A methionine on one strand of the target, an effector binding domain-containing protein from Bacillales, lies where a helix and a strand of an 84-residue minibinder meet the surface. Every structure and outcome here is computed, with no affinity measurement behind it.

The target sequence is MEVKTIASFECGIIEKEYQLVGQSITANFPKGFPDAAIKVQMDFERRMDEIANSKSKQVLFSPYMSNGIFATYFASLEVDELNEIPDGMMGLELPLMKYAKICCSNRTIDQGYSKLFAWMGENGYKQNQFNDSCPIEIFYLENGAKEEVVEILIPIH

The starting binder is MPIYIKLSSEEDLKKVTEEDFQALLEAFRKNPDAYKFFLANRDGLSPPRTVVVGGITLEIEPGEENEPFRKLMKKVKEEYEKEN

The predicted pose of the binder on its target:
Amino acid sequence: MEVKTIASFECGIIEKEYQLVGQSITANFPKGFPDAAIKVQMDFERRMDEIANSKSKQVLFSPYMSNGIFATYFASLEVDELNEIPDGMMGLELPLMKYAKICCSNRTIDQGYSKLFAWMGENGYKQNQFNDSCPIEIFYLENGAKEEVVEILIPIH
Amino acid sequence: MPIYIKLSSEEDLKKVTEEDFQALLEAFRKNPDAYKFFLANRDGLSPPRTVVVGGITLEIEPGEENEPFRKLMKKVKEEYEKEN
Repeated sequence: MEVKTIASFECGIIEKEYQLVGQSITANFPKGFPDAAIKVQMDFERRMDEIANSKSKQVLFSPYMSNGIFATYFASLEVDELNEIPDGMMGLELPLMKYAKICCSNRTIDQGYSKLFAWMGENGYKQNQFNDSCPIEIFYLENGAKEEVVEILIPIH
Repeated sequence: MPIYIKLSSEEDLKKVTEEDFQALLEAFRKNPDAYKFFLANRDGLSPPRTVVVGGITLEIEPGEENEPFRKLMKKVKEEYEKEN
């Protein structure tokens, strides 16, 4: 009998700001994805230990943005300050923002987006599409785990 | 000394010195993925307001129509691609 980790699909609201250090990849969108996102996450996981001031090395933050031609996807760790950035990495400051969030897994991300947008519609939340907002995928890394907990954050008004 | 480049107006663009510009070019040569990200933002990809690369803090006014940012990145692209 196969035991599966079932994502809770629990939805909620969070208000957060983030300071992130990591790597980016930019590729044609949608054609270059998910391959580009997988690549940057794999590359970043080999270098995560270089970020000495991270809050956790087991929680990966992936903000992303797109324009119909390209998308940029990040693999990063949350830090206390943007003052220790390894060569080949970037620091990002994401402003205080409200997010609608859902808990899913790395195997149910598509379903997670569908359920979160439905929940937002049912509750009257609209995605914030101002230029300094972006969705975030948060991966909770676990040694030896075959399925990772993922949170999807959609910025809202 | 940290370098700060603010890009919200033509006045801000005029404050970017040759020294700042050369530091930005060097930061992008050492981080080609950051260069690609900033090029894509020139073409309407919305950046985070604050980005740090190579010891340079960039504060970019949000919006697809940030002309000072587009003008800076046009010059950056011209110089960056001279190596190739």

That methionine is target M90, and the binder touches it with A34 and F37 from its third helix and V51 and V53 from its second strand. The same binder strand pairs with the target backbone at G91 and E93, while binder loops reach target G88, N67 and N131. Each design is compared with its parent, the best design so far, and its changes are kept only if it improves on that parent.

What does V52A+E64H do to the starting binder? Predicted affinity decreases. Alanine keeps the strand's backbone hydrogen bond with target G91 but loses the valine's packing against target L82 and I85. In a loop, H64 gives up the glutamate's faint contact with target N131. The lost hydrophobic packing is the likelier cause, though the changes are not tested separately.

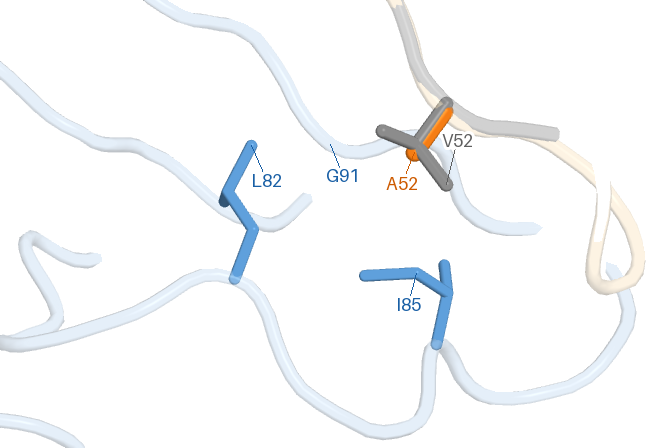
V52A is shown with target L82, I85 and G91, with the old side chain gray, the new one orange and target residues blue. Throughout, dashed lines are the polar contacts of just the one model drawn; the text counts only contacts that most of the models share.

How does T50V, on the same strand, compare? The score is essentially unchanged, and the parent stays. Valine resembles threonine in shape and retains both the backbone pairing and the packing with target E93, although binder S46 loses its hydrogen bond to target N131. The threonine hydroxyl appears dispensable here.

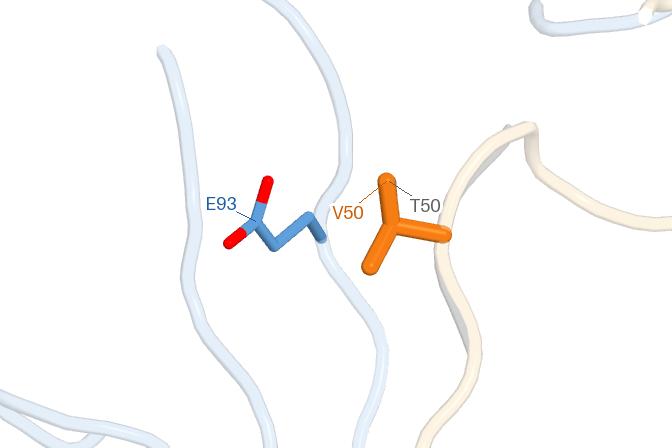
T50V is shown beside target E93.

What follows from A34E+V51I? The design is far inferior by the score. In the parent, helix residue A34 rests on target M90, and strand residue V51 on target M90 and L92. The new design cannot be placed reliably on the target, so its contacts are unknown. Added bulk and charge beside the methionine may be responsible, but neither change can be singled out.

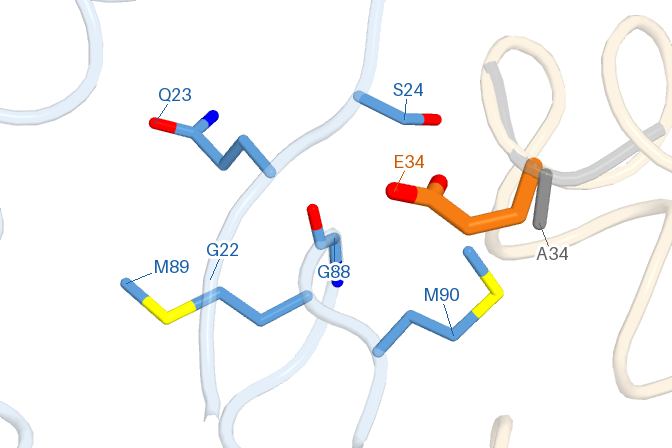
A34E is shown with target S24, G88, M89, M90 and their neighbors.

How does F37N, in the helix, fare? It is predicted to bind worse. The phenylalanine spans target M65, T72, F74 and M90, whereas asparagine reaches only T72, with packing and a hydrogen bond. Binder V53 also leaves target M90. New packing by binder L45 and P48 apparently cannot make up for removing a ring from this largely hydrophobic patch.

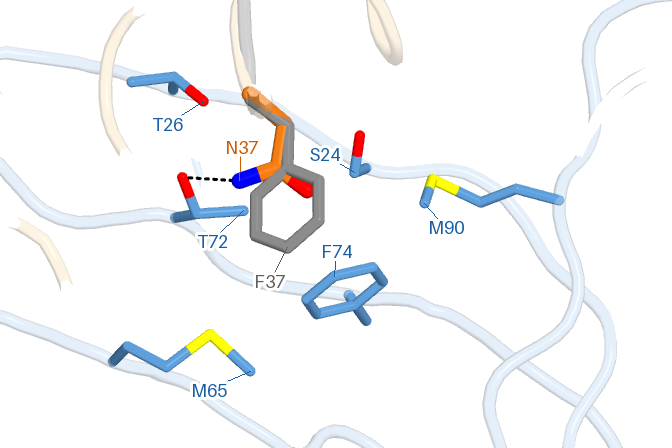
F37N is shown with target M65, T72, F74 and M90.

What is the effect of N41H+R49K? Predicted affinity increases, and this design becomes the parent. Helix residue N41 has no lasting contact, but histidine lies against target M65 and S66 and hydrogen-bonds to target T72. On the strand, K49 gives up the arginine's salt bridge with target D132 and only grazes target E93. A ring that both packs and hydrogen-bonds plausibly supplies the gain, though the two changes arrive together.

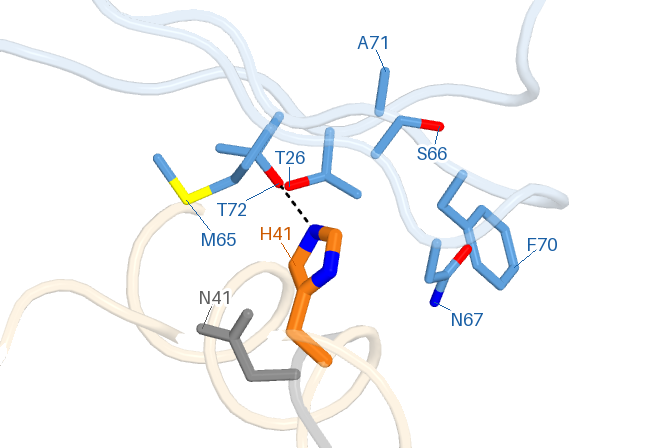
N41H is shown with target M65, S66, T72 and nearby residues.

Where does A34K+P48V lead? The pair is predicted to destabilize the complex greatly. K34 presses on target M90, which alanine only brushes in this parent, and loop residue 48 trades target L94 for M65 while keeping L92. Binder K49 gains a salt bridge and backbone pairing with target E93, but binder N31 loses its hydrogen bonds to the backbone of target G88 and M89. The long lysine may displace that end of the helix, and losing proline may loosen the loop.

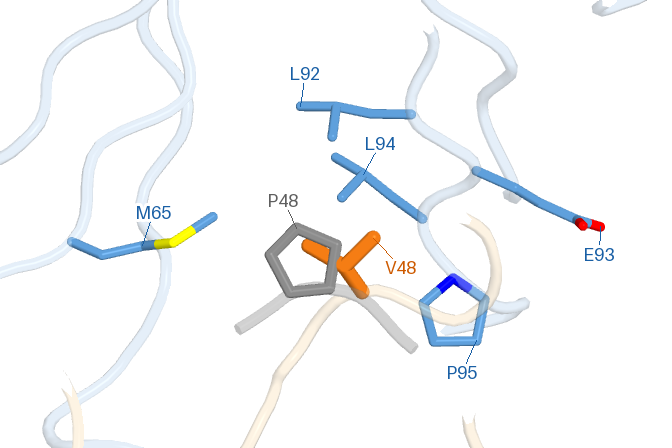
P48V is shown with target M65, L92 and L94.

What about the loop changes L45D+S46P? The design is predicted to bind worse. Leucine packs against target M65 and S66, while aspartate scarcely reaches S66. Proline still touches target N131 but lacks the serine's hydrogen bond to its backbone. The loop loses both nonpolar and polar contact, and either loss could matter.

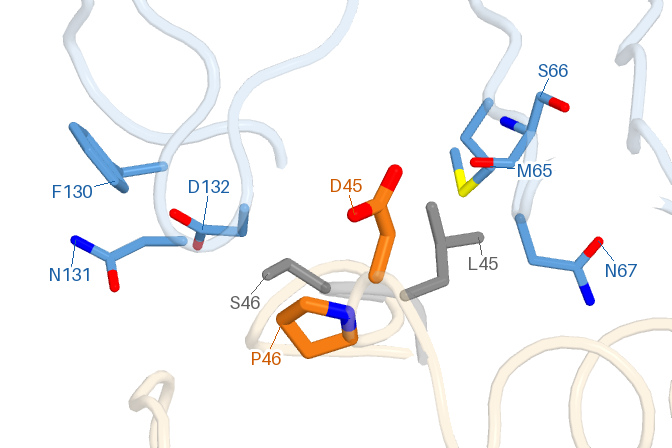
L45D and S46P are shown with target M65, S66, N131 and their neighbors.

What happens with A34Y alone? It is inferior by the score. Tyrosine packs along target G88, M89 and M90 and hydrogen-bonds to the backbone of G88 and M89. However, the binder shifts, and its N31 loses those same backbone partners, turning to target D87 as binder K30 forms a salt bridge there. The large ring seems to win its contacts by displacing a better arrangement.

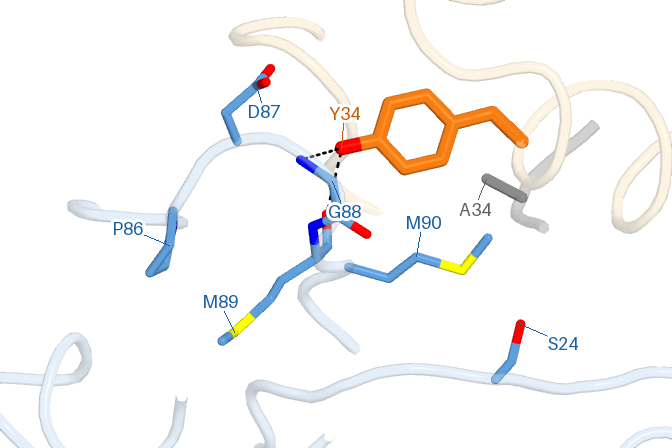
A34Y is shown with target D87, G88, M89 and M90.

How does F37W+S46E turn out? Predicted affinity decreases. Tryptophan keeps target T72 and M90 but exchanges M65 and F74 for S24 and L92. E46 touches target N131 without the serine's hydrogen bond, and the backbone of binder A40 loses its bond to target N67. The larger ring may fit less well than phenylalanine, though the loop change could share the blame.

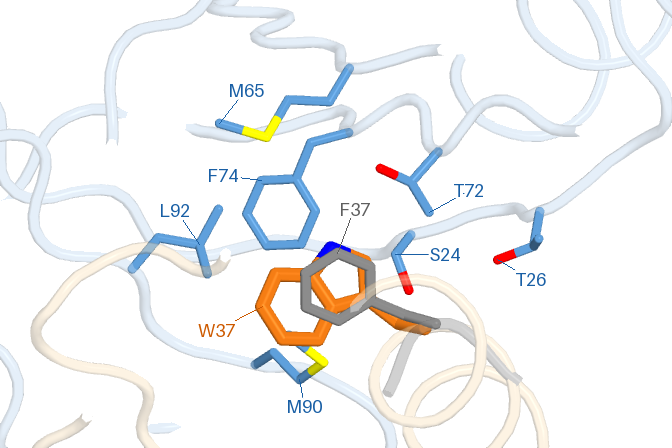
F37W is shown with target S24, M65, T72, F74, M90 and L92.

What does N31Y+V51L bring? The design is predicted to bind worse. In its loop, Y31 hydrogen-bonds to the backbone of target S24 and G88 and packs more widely than asparagine, but loses the bond to target M89. On the strand, L51 keeps target M90 and loses L92. Leucine generally suits a strand less well than valine, which may contribute, but the contacts do not settle the cause.

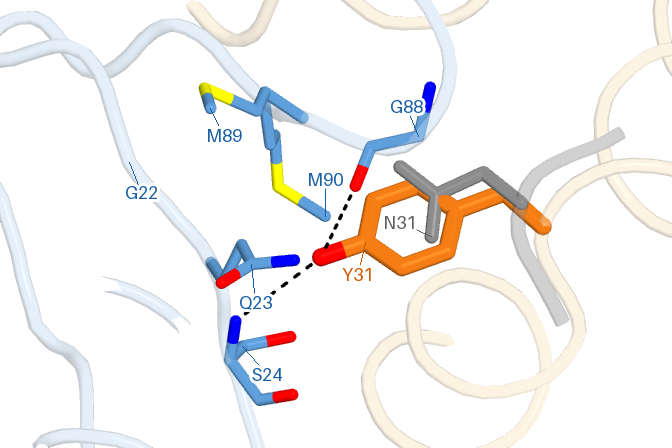
N31Y is shown with target S24, G88, M89 and M90.

What comes of N31Q+G44Y? Predicted affinity decreases sharply. The longer amide of Q31 keeps the hydrogen bond to the backbone of target M89 but not to G88. Y44, replacing a loop glycine with no lasting contact, packs on target F70 and bonds through its backbone to target N67. Binder A40 loses those same partners, and binder F37 leaves target M65, so the tyrosine may mostly displace existing contacts.

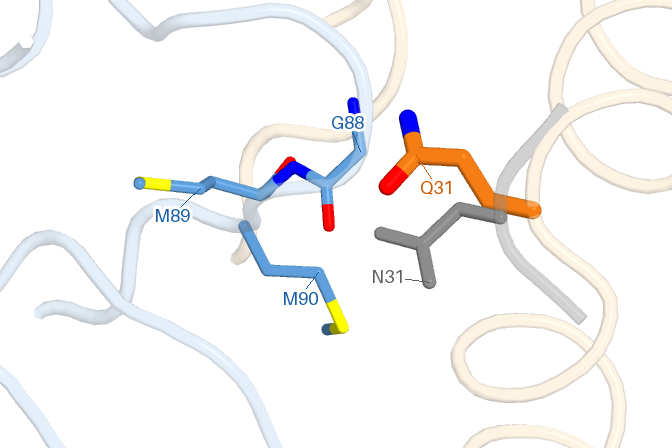
N31Q is shown with target G88, M89 and M90.

How does P47G affect the complex? It is predicted to stabilize it, and the design becomes the parent. Proline only grazes target D132, whereas glycine makes a backbone-to-backbone hydrogen bond with target N131. Binder K49 also gains backbone pairing with target E93, although binder A40 leaves target F70 and binder V51 leaves target M90. Glycine has the backbone NH that proline lacks, and its flexibility probably lets the loop settle against the target.

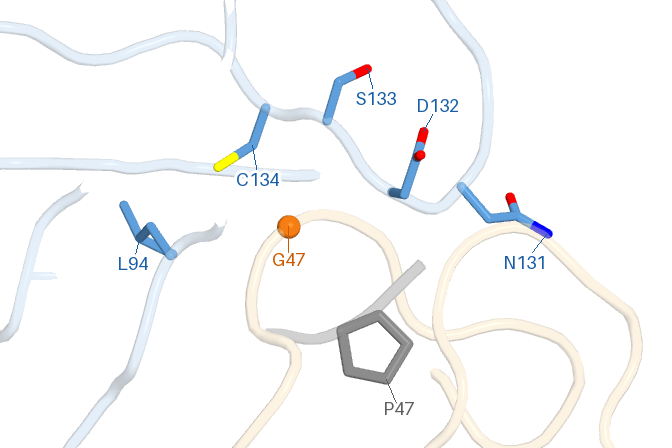
P47G is shown with target N131, D132 and S133, with the old binder laid onto the new pose.

What is the result of K36N+L45K? The design is inferior by the score. Helix position 36 has only a faint contact with target T26 either way. K45 forms a backbone hydrogen bond with target N131, which leucine merely brushes in this parent. But binder S46 stops packing on N131, binder P48 leaves target L94, and binder K49 loses its backbone pairing with target E93. The loop's rearrangement may cost more than the new bond returns.

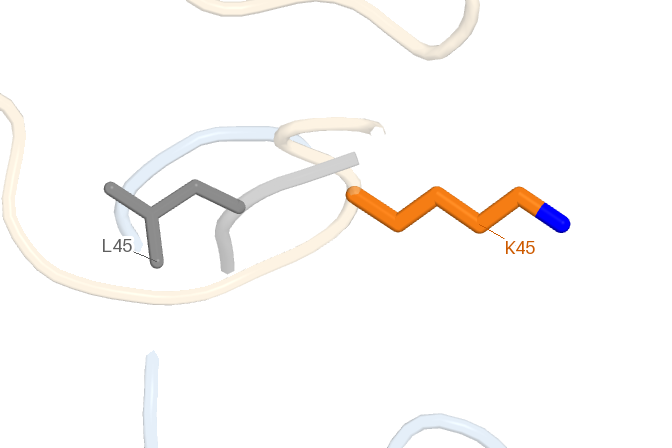
L45K is shown with the old binder laid onto the new pose and no target residue near enough to draw.

How do the helix changes A34M+F38Y perform? The design is predicted to bind much worse. M34 packs on target M90 as alanine does, while Y38 loses the phenylalanine's slight contact with it. Farther away, binder S46 loses its hold on target N131 and binder P48 leaves target L92. Extra bulk may reposition the helix, but the local contacts hardly explain so large a drop.

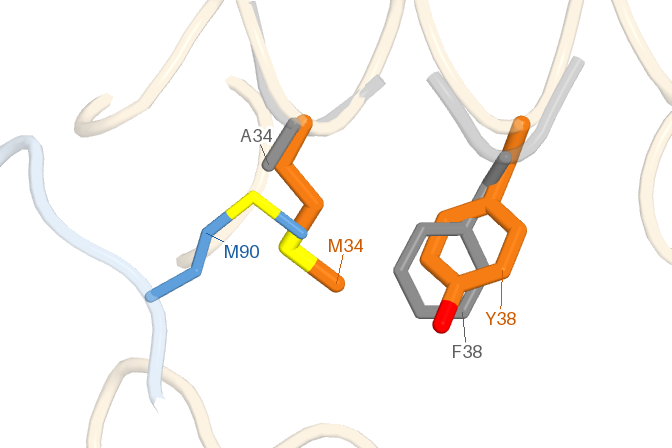
A34M and F38Y are shown beside target M90.

What does D33N, in the same helix, do? Predicted affinity decreases steeply. The aspartate bonds through its backbone to target S24, while asparagine packs on S24 and bonds to its backbone. Elsewhere, binder S46 loses its backbone bond with target N131, and binder K49 and T50 lose hydrogen bonds with target E93. Removing the charge may disturb the helix or its placement, though the contacts at position 33 do not show why.

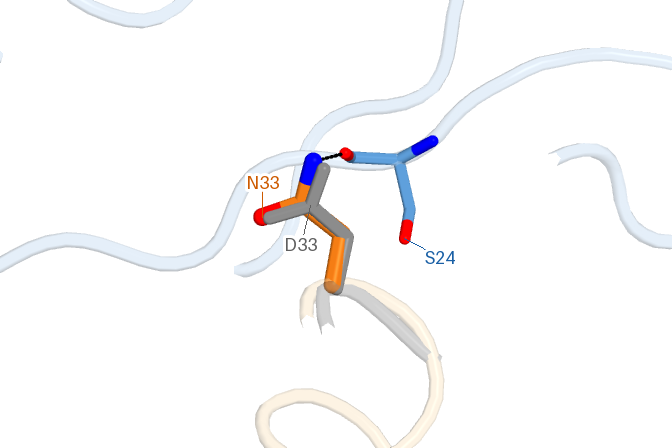
D33N is shown beside target S24.

What is the outcome of T50K? It is superior by the score and becomes the parent. Lysine keeps the backbone pairing and packing with target E93 but drops a further hydrogen bond that threonine makes to it in the parent. Binder P62 gains packing on target N131, while binder S46 loses its backbone bond there. A positive charge near the glutamate may help, which would fit the neutral result for valine, but K50 shows no salt bridge.

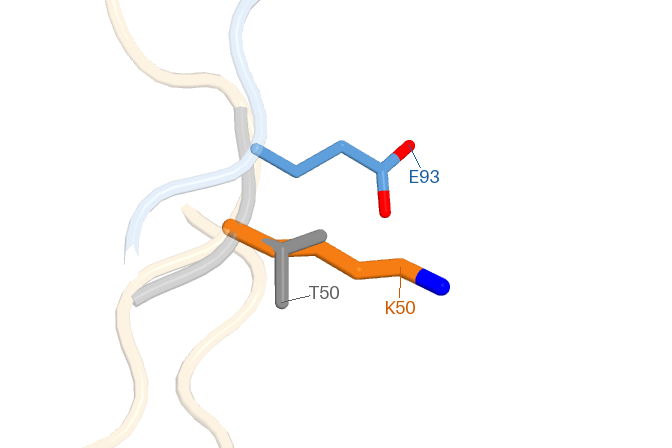
T50K is shown beside target E93.

How does P62A+E64L compare? Predicted affinity holds about level, so the parent stays. In this loop, alanine keeps the proline's contact with target D132 but loses N131. L64 bonds through its backbone to target N131, which glutamate only grazes, and binder G47 gains a backbone bond with target S133. These gains and losses may simply cancel.

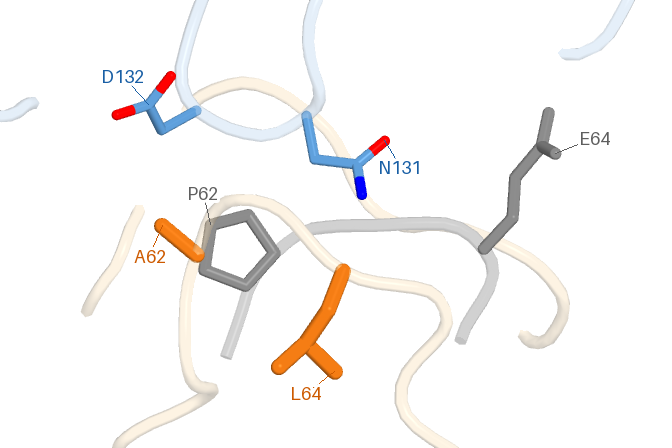
P62A and E64L are shown with target N131 and D132.

What happens with H41F+V52L? The pair is predicted to destabilize the complex severely. Phenylalanine cannot make the histidine's hydrogen bond to target T72, and it also loses the packing on target M65 and S66. L52 keeps target L82, I85 and the backbone bond with G91. Binder A40 loses its bond to target N67, and binder K49 its pairing with target E93. Position 41 is the likelier culprit, although leucine could also disturb the strand.

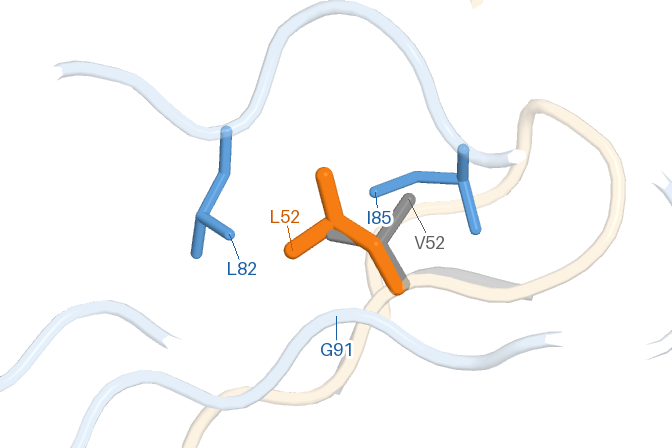
V52L is shown with target L82, I85 and G91.

The best design overall carries N41H+P47G+R49K+T50K. It is predicted to bind far better than the starting binder, and its interface is modelled with confidence.

Its sequence is MPIYIKLSSEEDLKKVTEEDFQALLEAFRKNPDAYKFFLAHRDGLSGPKKVVVGGITLEIEPGEENEPFRKLMKKVKEEYEKEN

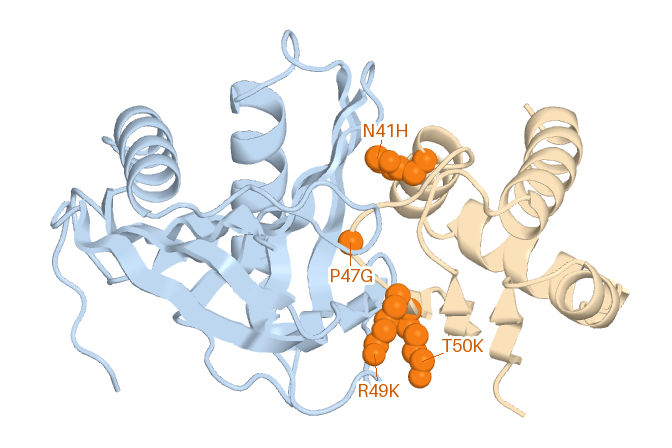
The final complex shows the target in pale blue, the binder in pale orange and the side chains that differ from the start as orange spheres.

The predictions favor a binder that covers the hydrophobic surface around target M90 and pairs with the adjoining strand. In the binder helix, that means a small alanine at 34, phenylalanine at 37 against target T72, F74 and M90, and histidine at 41 to pack on target M65 and S66 while bonding to T72. Aspartate is preferred at 33, and N31 holds the backbone of target G88 and M89. On the binder strand, valines at 51, 52 and 53 meet target L92, the L82 and I85 pair, and M90, respectively. Lysines at 49 and 50 pair with the backbone of target E93, and K49 adds a salt bridge. In the preceding loop, a flexible glycine at 47 bonds to target N131, while P48 rests on target L92 and L94.

The predictions disfavor a bulky residue at 34, a small polar one at 37 and asparagine at 33. Evidence from paired changes is less certain, but it also argues against charge at 34 or 45, a larger ring at 37, a purely nonpolar ring at 41, and resizing N31, V51 or V52. On this target, added contacts often fail to improve the prediction when existing hydrogen bonds are lost along the way.